A histidine on one strand of the target, a PTS EIIA type-2 domain-containing protein from Bacilli, lay where the greasy and charged parts of the binding site met. In the starting nanobody (VHH), a phenylalanine and a glutamate from CDR3 both reached it.

Target sequence: MGVKNETEFSIADVITEELIYLEMKAKTKEEVVRELSELLEKNGSITNVDEFLKDVFQREKEGMTGIGNGLAIPHGKSKSVLKTCLAVGKVSTPIKWETLDDQPVQVIILFAVKDTDANTVHIKLLQKVAMLLAEETFIDNLIHATTKTEFMALLAKEPSE

Starting nanobody: DVQLVESGGGSVQAGGSLRLSCAASGRTSIIRGLAWFRQAPGKEREFVVAISWNGRTTSYADSVKGRFTISVDNAKDTVYLQMNSLKPEDTAVYYCAAGLFGALTGDEYLYWGLGTQVTVSS

The two are predicted to dock like this:
Amino acid sequence: MGVKNETEFSIADVITEELIYLEMKAKTKEEVVRELSELLEKNGSITNVDEFLKDVFQREKEGMTGIGNGLAIPHGKSKSVLKTCLAVGKVSTPIKWETLDDQPVQVIILFAVKDTDANTVHIKLLQKVAMLLAEETFIDNLIHATTKTEFMALLAKEPSE
Amino acid sequence: DVQLVESGGGSVQAGGSLRLSCAASGRTSIIRGLAWFRQAPGKEREFVVAISWNGRTTSYADSVKGRFTISVDNAKDTVYLQMNSLKPEDTAVYYCAAGLFGALTGDEYLYWGLGTQVTVSS
């Protein structure tokens, strides 16, 4: 945990290629979230998949996380999270998800948020994602990316300010 | 960036009505959801209502259901809150918030207005 200035936080600090799962075979929202959660556990980011899933699906009841154009951003703020991070998946076949535009989802960015980070780090990550979304091609670039290196580059891109 | 400006606040007698507006400007294309929150003196900020930017989904706090109505006019990038049958308990500063989601909690909203005062007297 060290002492760190919150304004220096970036998406590159919270994702690695080991947390990217291309070509997922999951067919439902529930399967996608479980598979990404299992990836998080394998990498030591969460301590309990079932506990984390409860927190993610509790949040799903509180409002849509599908933001349109094939992207969903589910998230769990959970005591089971050891280190705040992202897991990213791309499904082979678009899946049903509660979304703004009623379109199925192809790319999922799952936020695993440590309880102590919920009011600071979490918001900063969402702000950075929102700034990436200001680039009109961002979602299309994610959908068409075929390697983990490409995904990392897109997610780590610093928005123009 | 997105800027939010509330208007329409004021003083009204119990039983009266007010209509609040929240005008969004800047990079409004990234907004996916808006909400109204309110904060009375000495109390925590509380959720009032949320709406998706396309107007298709809404969620109201139980304390305002049937009295308050939210709507969105995408041509003007403006969200409205019609408040009817106002009670003294509705007295608060009302804040507009926007973000990627229409959520029930304030911790996911990225942009906030400065608020508009609503005062309901007996």

Every structure and binding outcome here was computed, not measured. Residues are numbered sequentially along each chain, not by an antibody scheme, which makes the target histidine H75. A script chose the replacements, and each trial was compared with the parent, the best design up to that point.

## Trial 1: G102->W

The replacement G102->W was made in the binder's CDR3, where glycine had only grazed target E62 and G63. The predicted outcome for binding was an improvement. Tryptophan lay against target G63 and L100, and its backbone hydrogen-bonded to that of target M64. The broad ring probably filled space that glycine had left empty. W102 was carried forward.

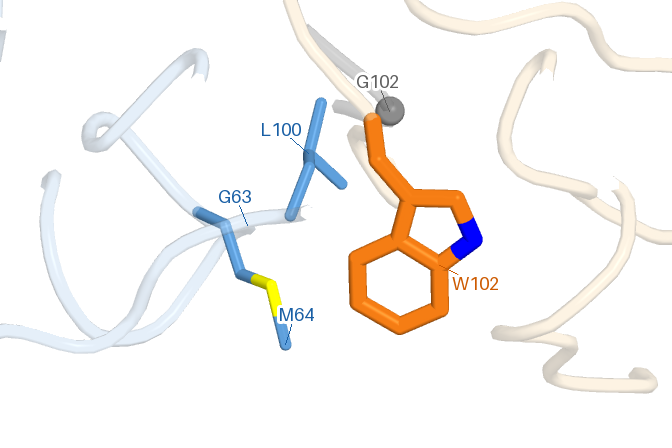
G102->W beside target G63, M64 and L100, with the old side chain gray, the new one orange and target residues blue. Here and below, any dashes link polar atoms that lie close in one sampled model; a bond that most other predictions lack is treated as absent in the text.

## Trial 2: I30->V, T105->Y, Y111->T

Binder I30, in CDR1, rested on target A130 and A134. In CDR3, T105 touched target E62 and Y111 had no steady partner. Following I30->V, T105->Y and Y111->T, the nanobody was predicted to bind less tightly. Valine lost A130, tyrosine kept E62, and threonine found no lasting contact. The shorter reach at position 30 may have mattered, but no replacement was isolated. The parent stayed.

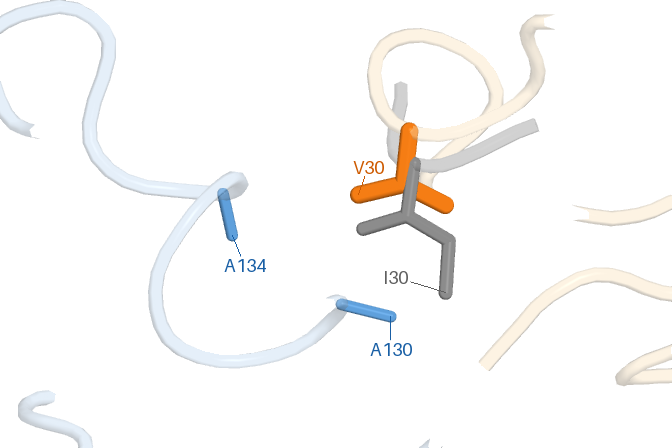
I30->V beside target A130 and A134.

## Trial 3: L110->I

Binder L110, in CDR3, lay along a target helix at I123, L126 and Q127. Following L110->I, the modelled complex was less stable. Isoleucine lost I123, while binder W102 and T105 slipped from target L100 and E62, respectively. Branching closer to the backbone probably fitted this helical surface less well, so leucine remained.

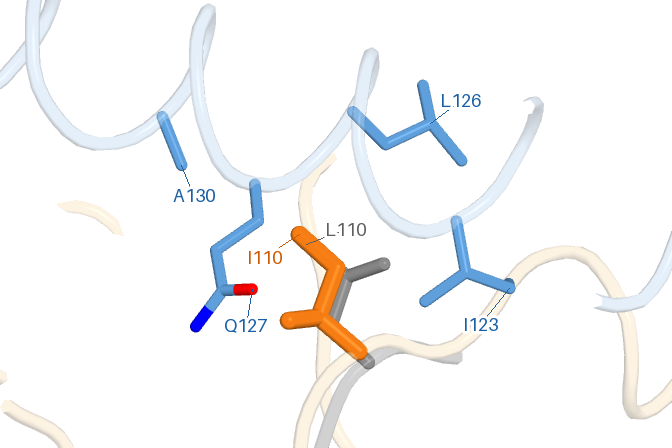
L110->I with target I123, L126, Q127 and A130.

## Trial 4: W102->F

Binder W102 covered target G63 and L100 and made a backbone hydrogen bond to M64. For the W102->F variant, the predicted affinity declined. Phenylalanine only skimmed the surface, and the hydrogen bond disappeared. An aromatic ring alone was apparently not enough without tryptophan's size and shape. W102 was retained.

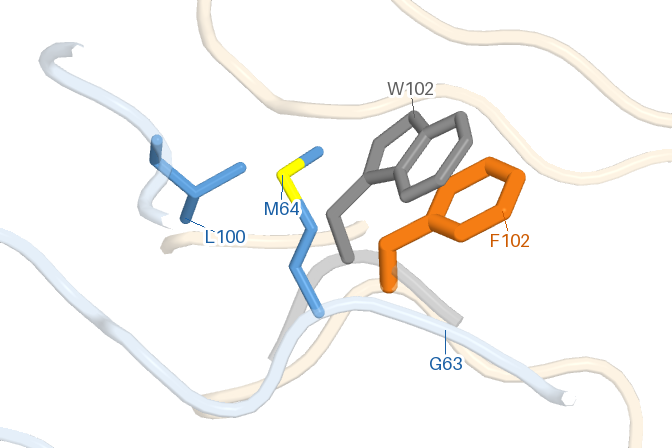
W102->F near target G63, M64 and L100.

## Trial 5: S29->N, R32->L, A103->I

The binder received S29->N and R32->L in CDR1 and A103->I in CDR3. S29 had brushed target A134, R32 had hydrogen-bonded to the backbone of target I67 and touched target L100, and A103 had sat loosely near target R59, E62 and G63. The computed outcome for binding was a decline.

Asparagine hydrogen-bonded to the A134 backbone, leucine contacted target I67 and L100, and isoleucine pressed against R59 and E62. These gains may have been outweighed by the loss of arginine's hydrogen bond, or of the packing of binder L104 and T105 against E62. None of the replacements was kept.

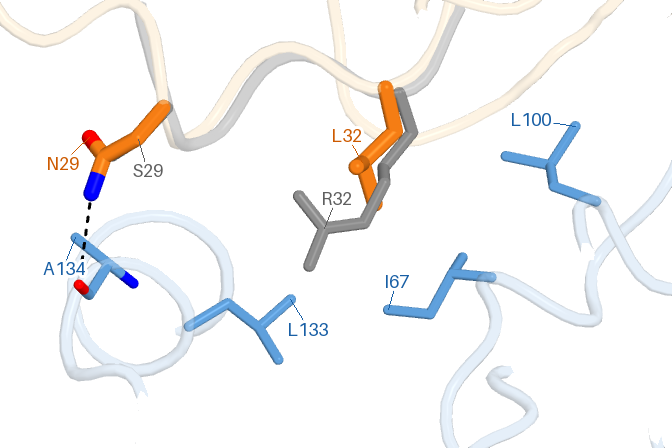
R32->L and S29->N with target I67, L100, L133 and A134.

## Trial 6: E108->D

Binder E108, in CDR3, leaned on target R59 and H75, forming a salt bridge with the first and a hydrogen bond with the second. Following E108->D, the nanobody was expected to bind more tightly. Aspartate preserved both polar interactions, and elsewhere binder R27 gained a salt bridge to target E161. A shorter acid may have held the same partners while giving up less flexibility. D108 joined the parent.

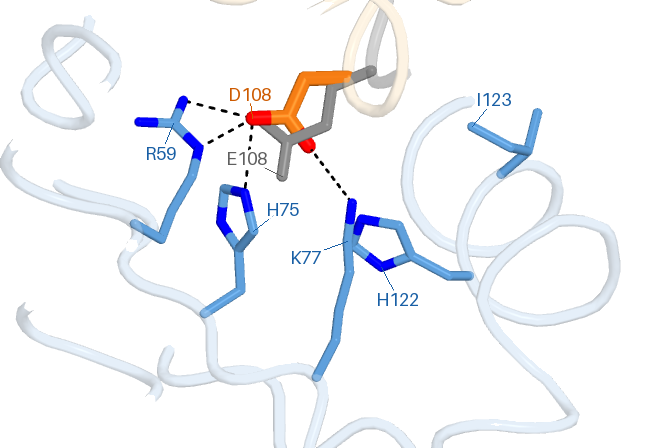
E108->D among target R59, H75, K77, H122 and I123.

## Trial 7: L100->I, D108->E, L110->E

In CDR3, binder L100 touched target A130 and L133, D108 held target R59 and H75, and L110 met target I123, L126 and Q127. Following L100->I, D108->E and L110->E, the complex was predicted to be less stable. I100 added target V129 and E108 added a salt bridge to target K77, but E110 lost I123. Undoing the favorable aspartate could explain the result, as could placing a charge on a largely nonpolar patch. The parent was unchanged.

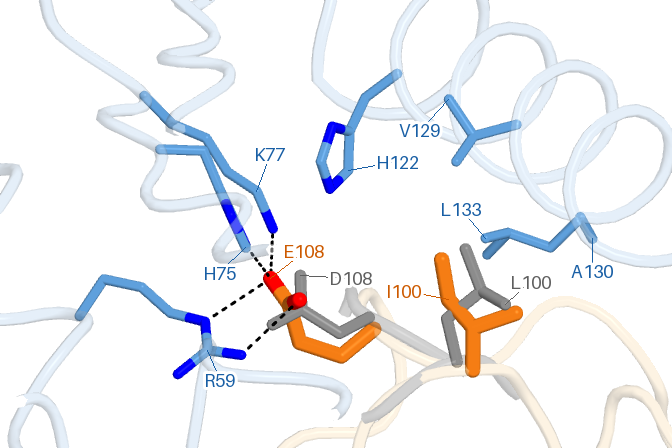
D108->E and L100->I with target R59, H75, K77, V129, A130 and L133.

## Trial 8: W102->G, D107->S, L110->E

Binder W102 lay over target G63, M64 and L100, D107 formed a salt bridge with target K77, and L110 rested on the target helix. For the variant with W102->G, D107->S and L110->E, the computed affinity declined sharply. Glycine gave up almost all of tryptophan's contact, serine made a hydrogen bond in place of the salt bridge, and glutamate kept leucine's neighbors. Given trial 1, losing tryptophan probably contributed, though the other replacements may have added to the cost. All were discarded.

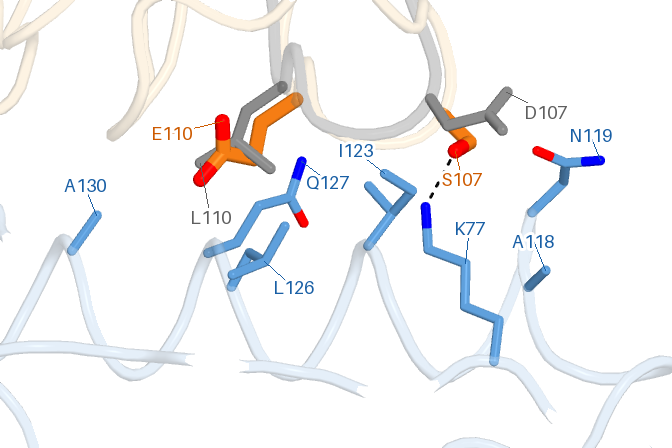
L110->E and D107->S with target K77, I123, L126 and Q127.

## Trial 9: L104->P

The replacement L104->P was made in CDR3, where the binder's leucine touched target E62 and shared a backbone hydrogen bond with it. The predicted outcome for binding was essentially no change. Proline, which has no amide hydrogen, kept the contact without the bond. Binder W102 also lost its bond to target M64, while binder R56 gained a salt bridge to target D102. Gains and losses may have cancelled, and the parent kept leucine.

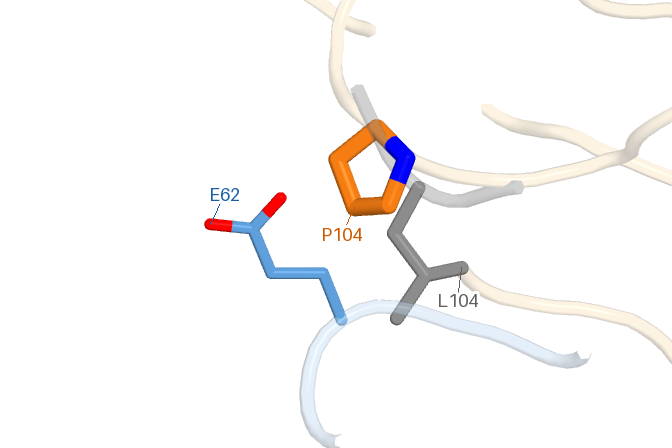
L104->P beside target E62.

## Trial 10: I30->V, L100->A, F101->M

Binder F101 nestled among target T65, I67, I73, H75 and L126, while binder I30 and L100 together covered target A130, L133 and A134. Following I30->V, L100->A and F101->M, the nanobody was predicted to bind far less tightly. Methionine reached only I73 and H75, alanine only A130, and valine only A134. Thinning this hydrophobic core was the likely cause, although the blame could not be divided. The parent stood.

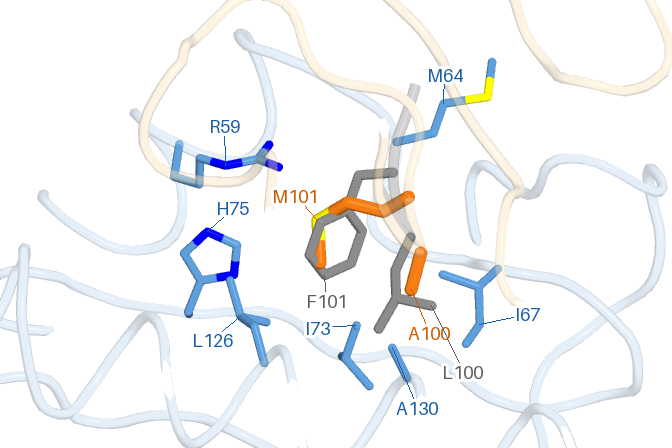
F101->M and L100->A with target I67, I73, H75, L126 and A130.

## Trial 11: D108->Y

Binder D108 paired with target R59 and hydrogen-bonded to H75. Following D108->Y, the computed complex was less stable. Tyrosine spread across target R59, E62, H75 and H122 and hydrogen-bonded to E62, but both original polar interactions were gone. A well-placed negative charge seemed to matter more here than a wider footprint. Aspartate stayed.

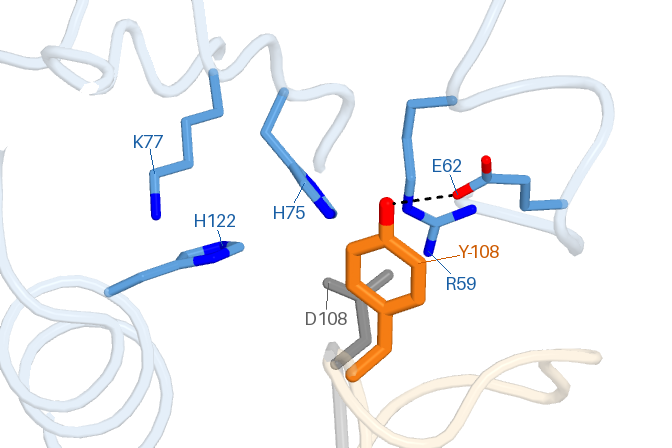
D108->Y among target R59, E62, H75, K77 and H122.

## Trial 12: W53->R, L104->P, T105->V

Binder W53, in CDR2, had no steady target contact. L104 was bonded to target E62 through its backbone, and T105 only brushed that glutamate. For the variant with W53->R, L104->P and T105->V, the predicted affinity improved.

Valine settled against E62, proline grazed it, and arginine lightly touched target L100. As in trial 9, binder R56 gained its salt bridge and W102 lost its backbone bond. Since proline alone had been neutral, the gain plausibly came from valine, arginine or the combination. All three were carried forward.

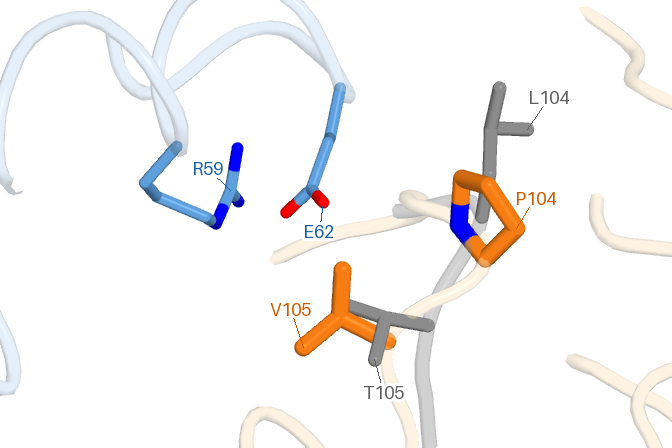
T105->V and L104->P near target R59 and E62.

## Trial 13: R27->L

The replacement R27->L was made in CDR1, where the binder's arginine had only glancing contact with target M131 and A134. The modelled outcome for binding was no appreciable change. Leucine sat more closely against both residues, as suits a nonpolar side chain, and the contacts did not explain why this brought no benefit. R27 remained.

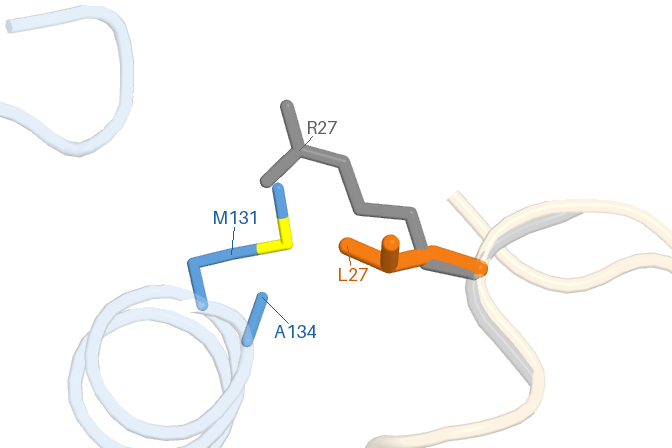
R27->L beside target M131 and A134.

## Trial 14: W102->N

In this parent, binder W102 rested on target M64 and L100. Following W102->N, the nanobody was expected to bind less tightly. Asparagine made only faint contact with target L100. A small polar amide was probably a poor match for these greasy loop residues, and tryptophan was kept.

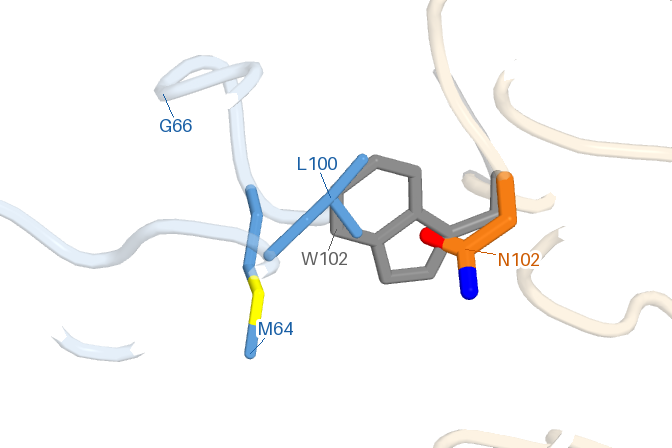
W102->N with target M64, G66 and L100.

## Trial 15: P104->G

Binder P104 made only light contact with target E62. Following P104->G, the modelled complex was about equally stable. Glycine touched E62 just as lightly. With leucine, proline and glycine behaving alike, this position appeared to depend little on bulk or rigidity. The parent retained proline.

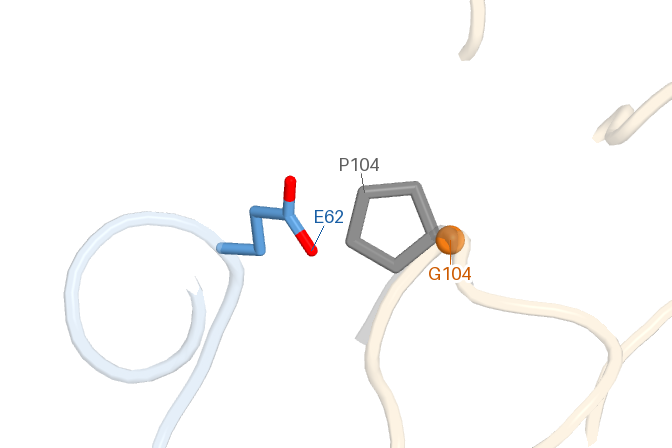
P104->G beside target E62.

## Trial 16: Y111->S

Binder Y111, at the end of CDR3, skimmed target Q127 and A130. For the Y111->S variant, the computed affinity held steady. Serine had no lasting target contact, and neighboring L110 lost target I123. The ring seemed dispensable, and the result suggested that losing I123 was not the whole explanation in trial 3. Y111 stayed.

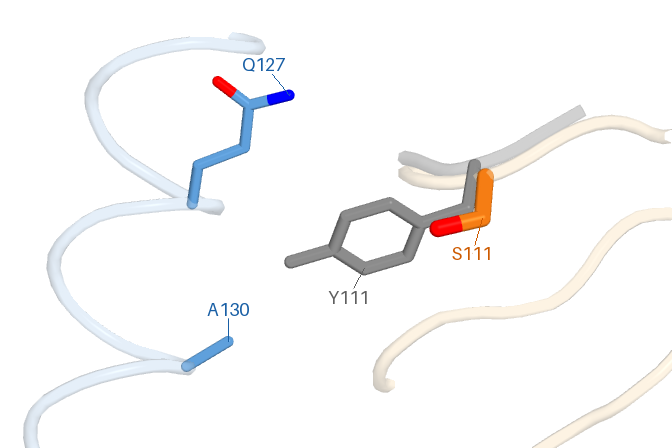
Y111->S near target Q127 and A130.

## Trial 17: W102->G

The replacement W102->G was made on its own, at the binder position that contacted target M64 and L100. The predicted outcome for binding was a steep decline. Glycine scarcely reached target L100, and binder R32 lost that contact too. New contacts from binder V105 to target R59 and from D108 to target H75 did not compensate. The parent already lacked the backbone bond to M64, so tryptophan's value probably lay in its ring. It was retained.

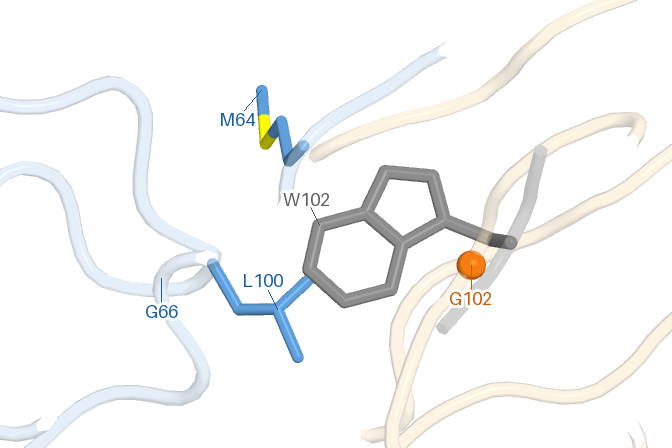
W102->G with target M64, G66 and L100.

## Trial 18: L100->P

The binder's L100 lay against target I67, A130 and L133. Following L100->P, the complex was predicted to be far less stable. Proline kept only A130. Binder R32 and N54 also lost their holds on target L100, and R56 lost its salt bridge to target D102. Such distant losses suggested that proline had distorted CDR3 or shifted the nanobody's seating. Leucine stayed.

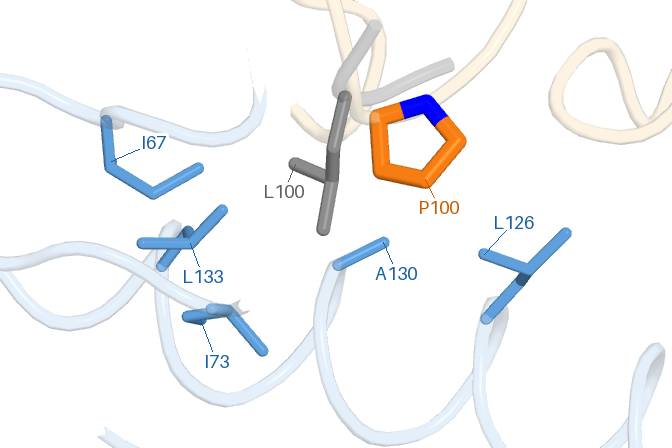
L100->P among target I67, I73, L126, A130 and L133.

## The final design

The best design came from trial 12 and carried W53->R, G102->W, L104->P, T105->V and E108->D. Its predicted binding was far better than that of the starting nanobody, and its interface was modelled with confidence.

Final sequence: DVQLVESGGGSVQAGGSLRLSCAASGRTSIIRGLAWFRQAPGKEREFVVAISRNGRTTSYADSVKGRFTISVDNAKDTVYLQMNSLKPEDTAVYYCAAGLFWAPVGDDYLYWGLGTQVTVSS

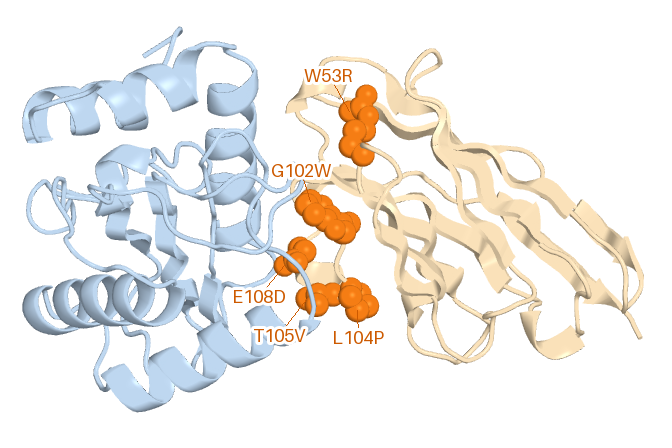
The whole final complex, with the target pale blue, the binder pale orange and side chains that differ from the start as orange spheres.

## What the target wanted

The predictions favored a large hydrophobic stretch in the binder's CDR3: leucine at 100 against target I67, A130 and L133, phenylalanine at 101 in the pocket beside target H75, and tryptophan at 102 over target M64 and L100. The evidence was clearest for tryptophan, which outperformed glycine, phenylalanine and asparagine, whereas F101 was changed only alongside other residues. Leucine at 110 suited the target helix around L126.

On the charged side, the predictions favored aspartate at 108, facing target R59 and H75. Binder D107, paired with target K77, and R32, bonded to the backbone of target I67, also looked worth preserving, though neither was tested alone. Binder R53 and V105 were favored as part of a group, while positions 27, 104 and 111 tolerated the single replacements tried.

The models argued against shrinking the hydrophobic core, putting proline at 100 or isoleucine at 110, and trading the short acid at 108 for a bulky ring. Extra contacts brought no predicted advantage when they displaced the salt bridge to target R59.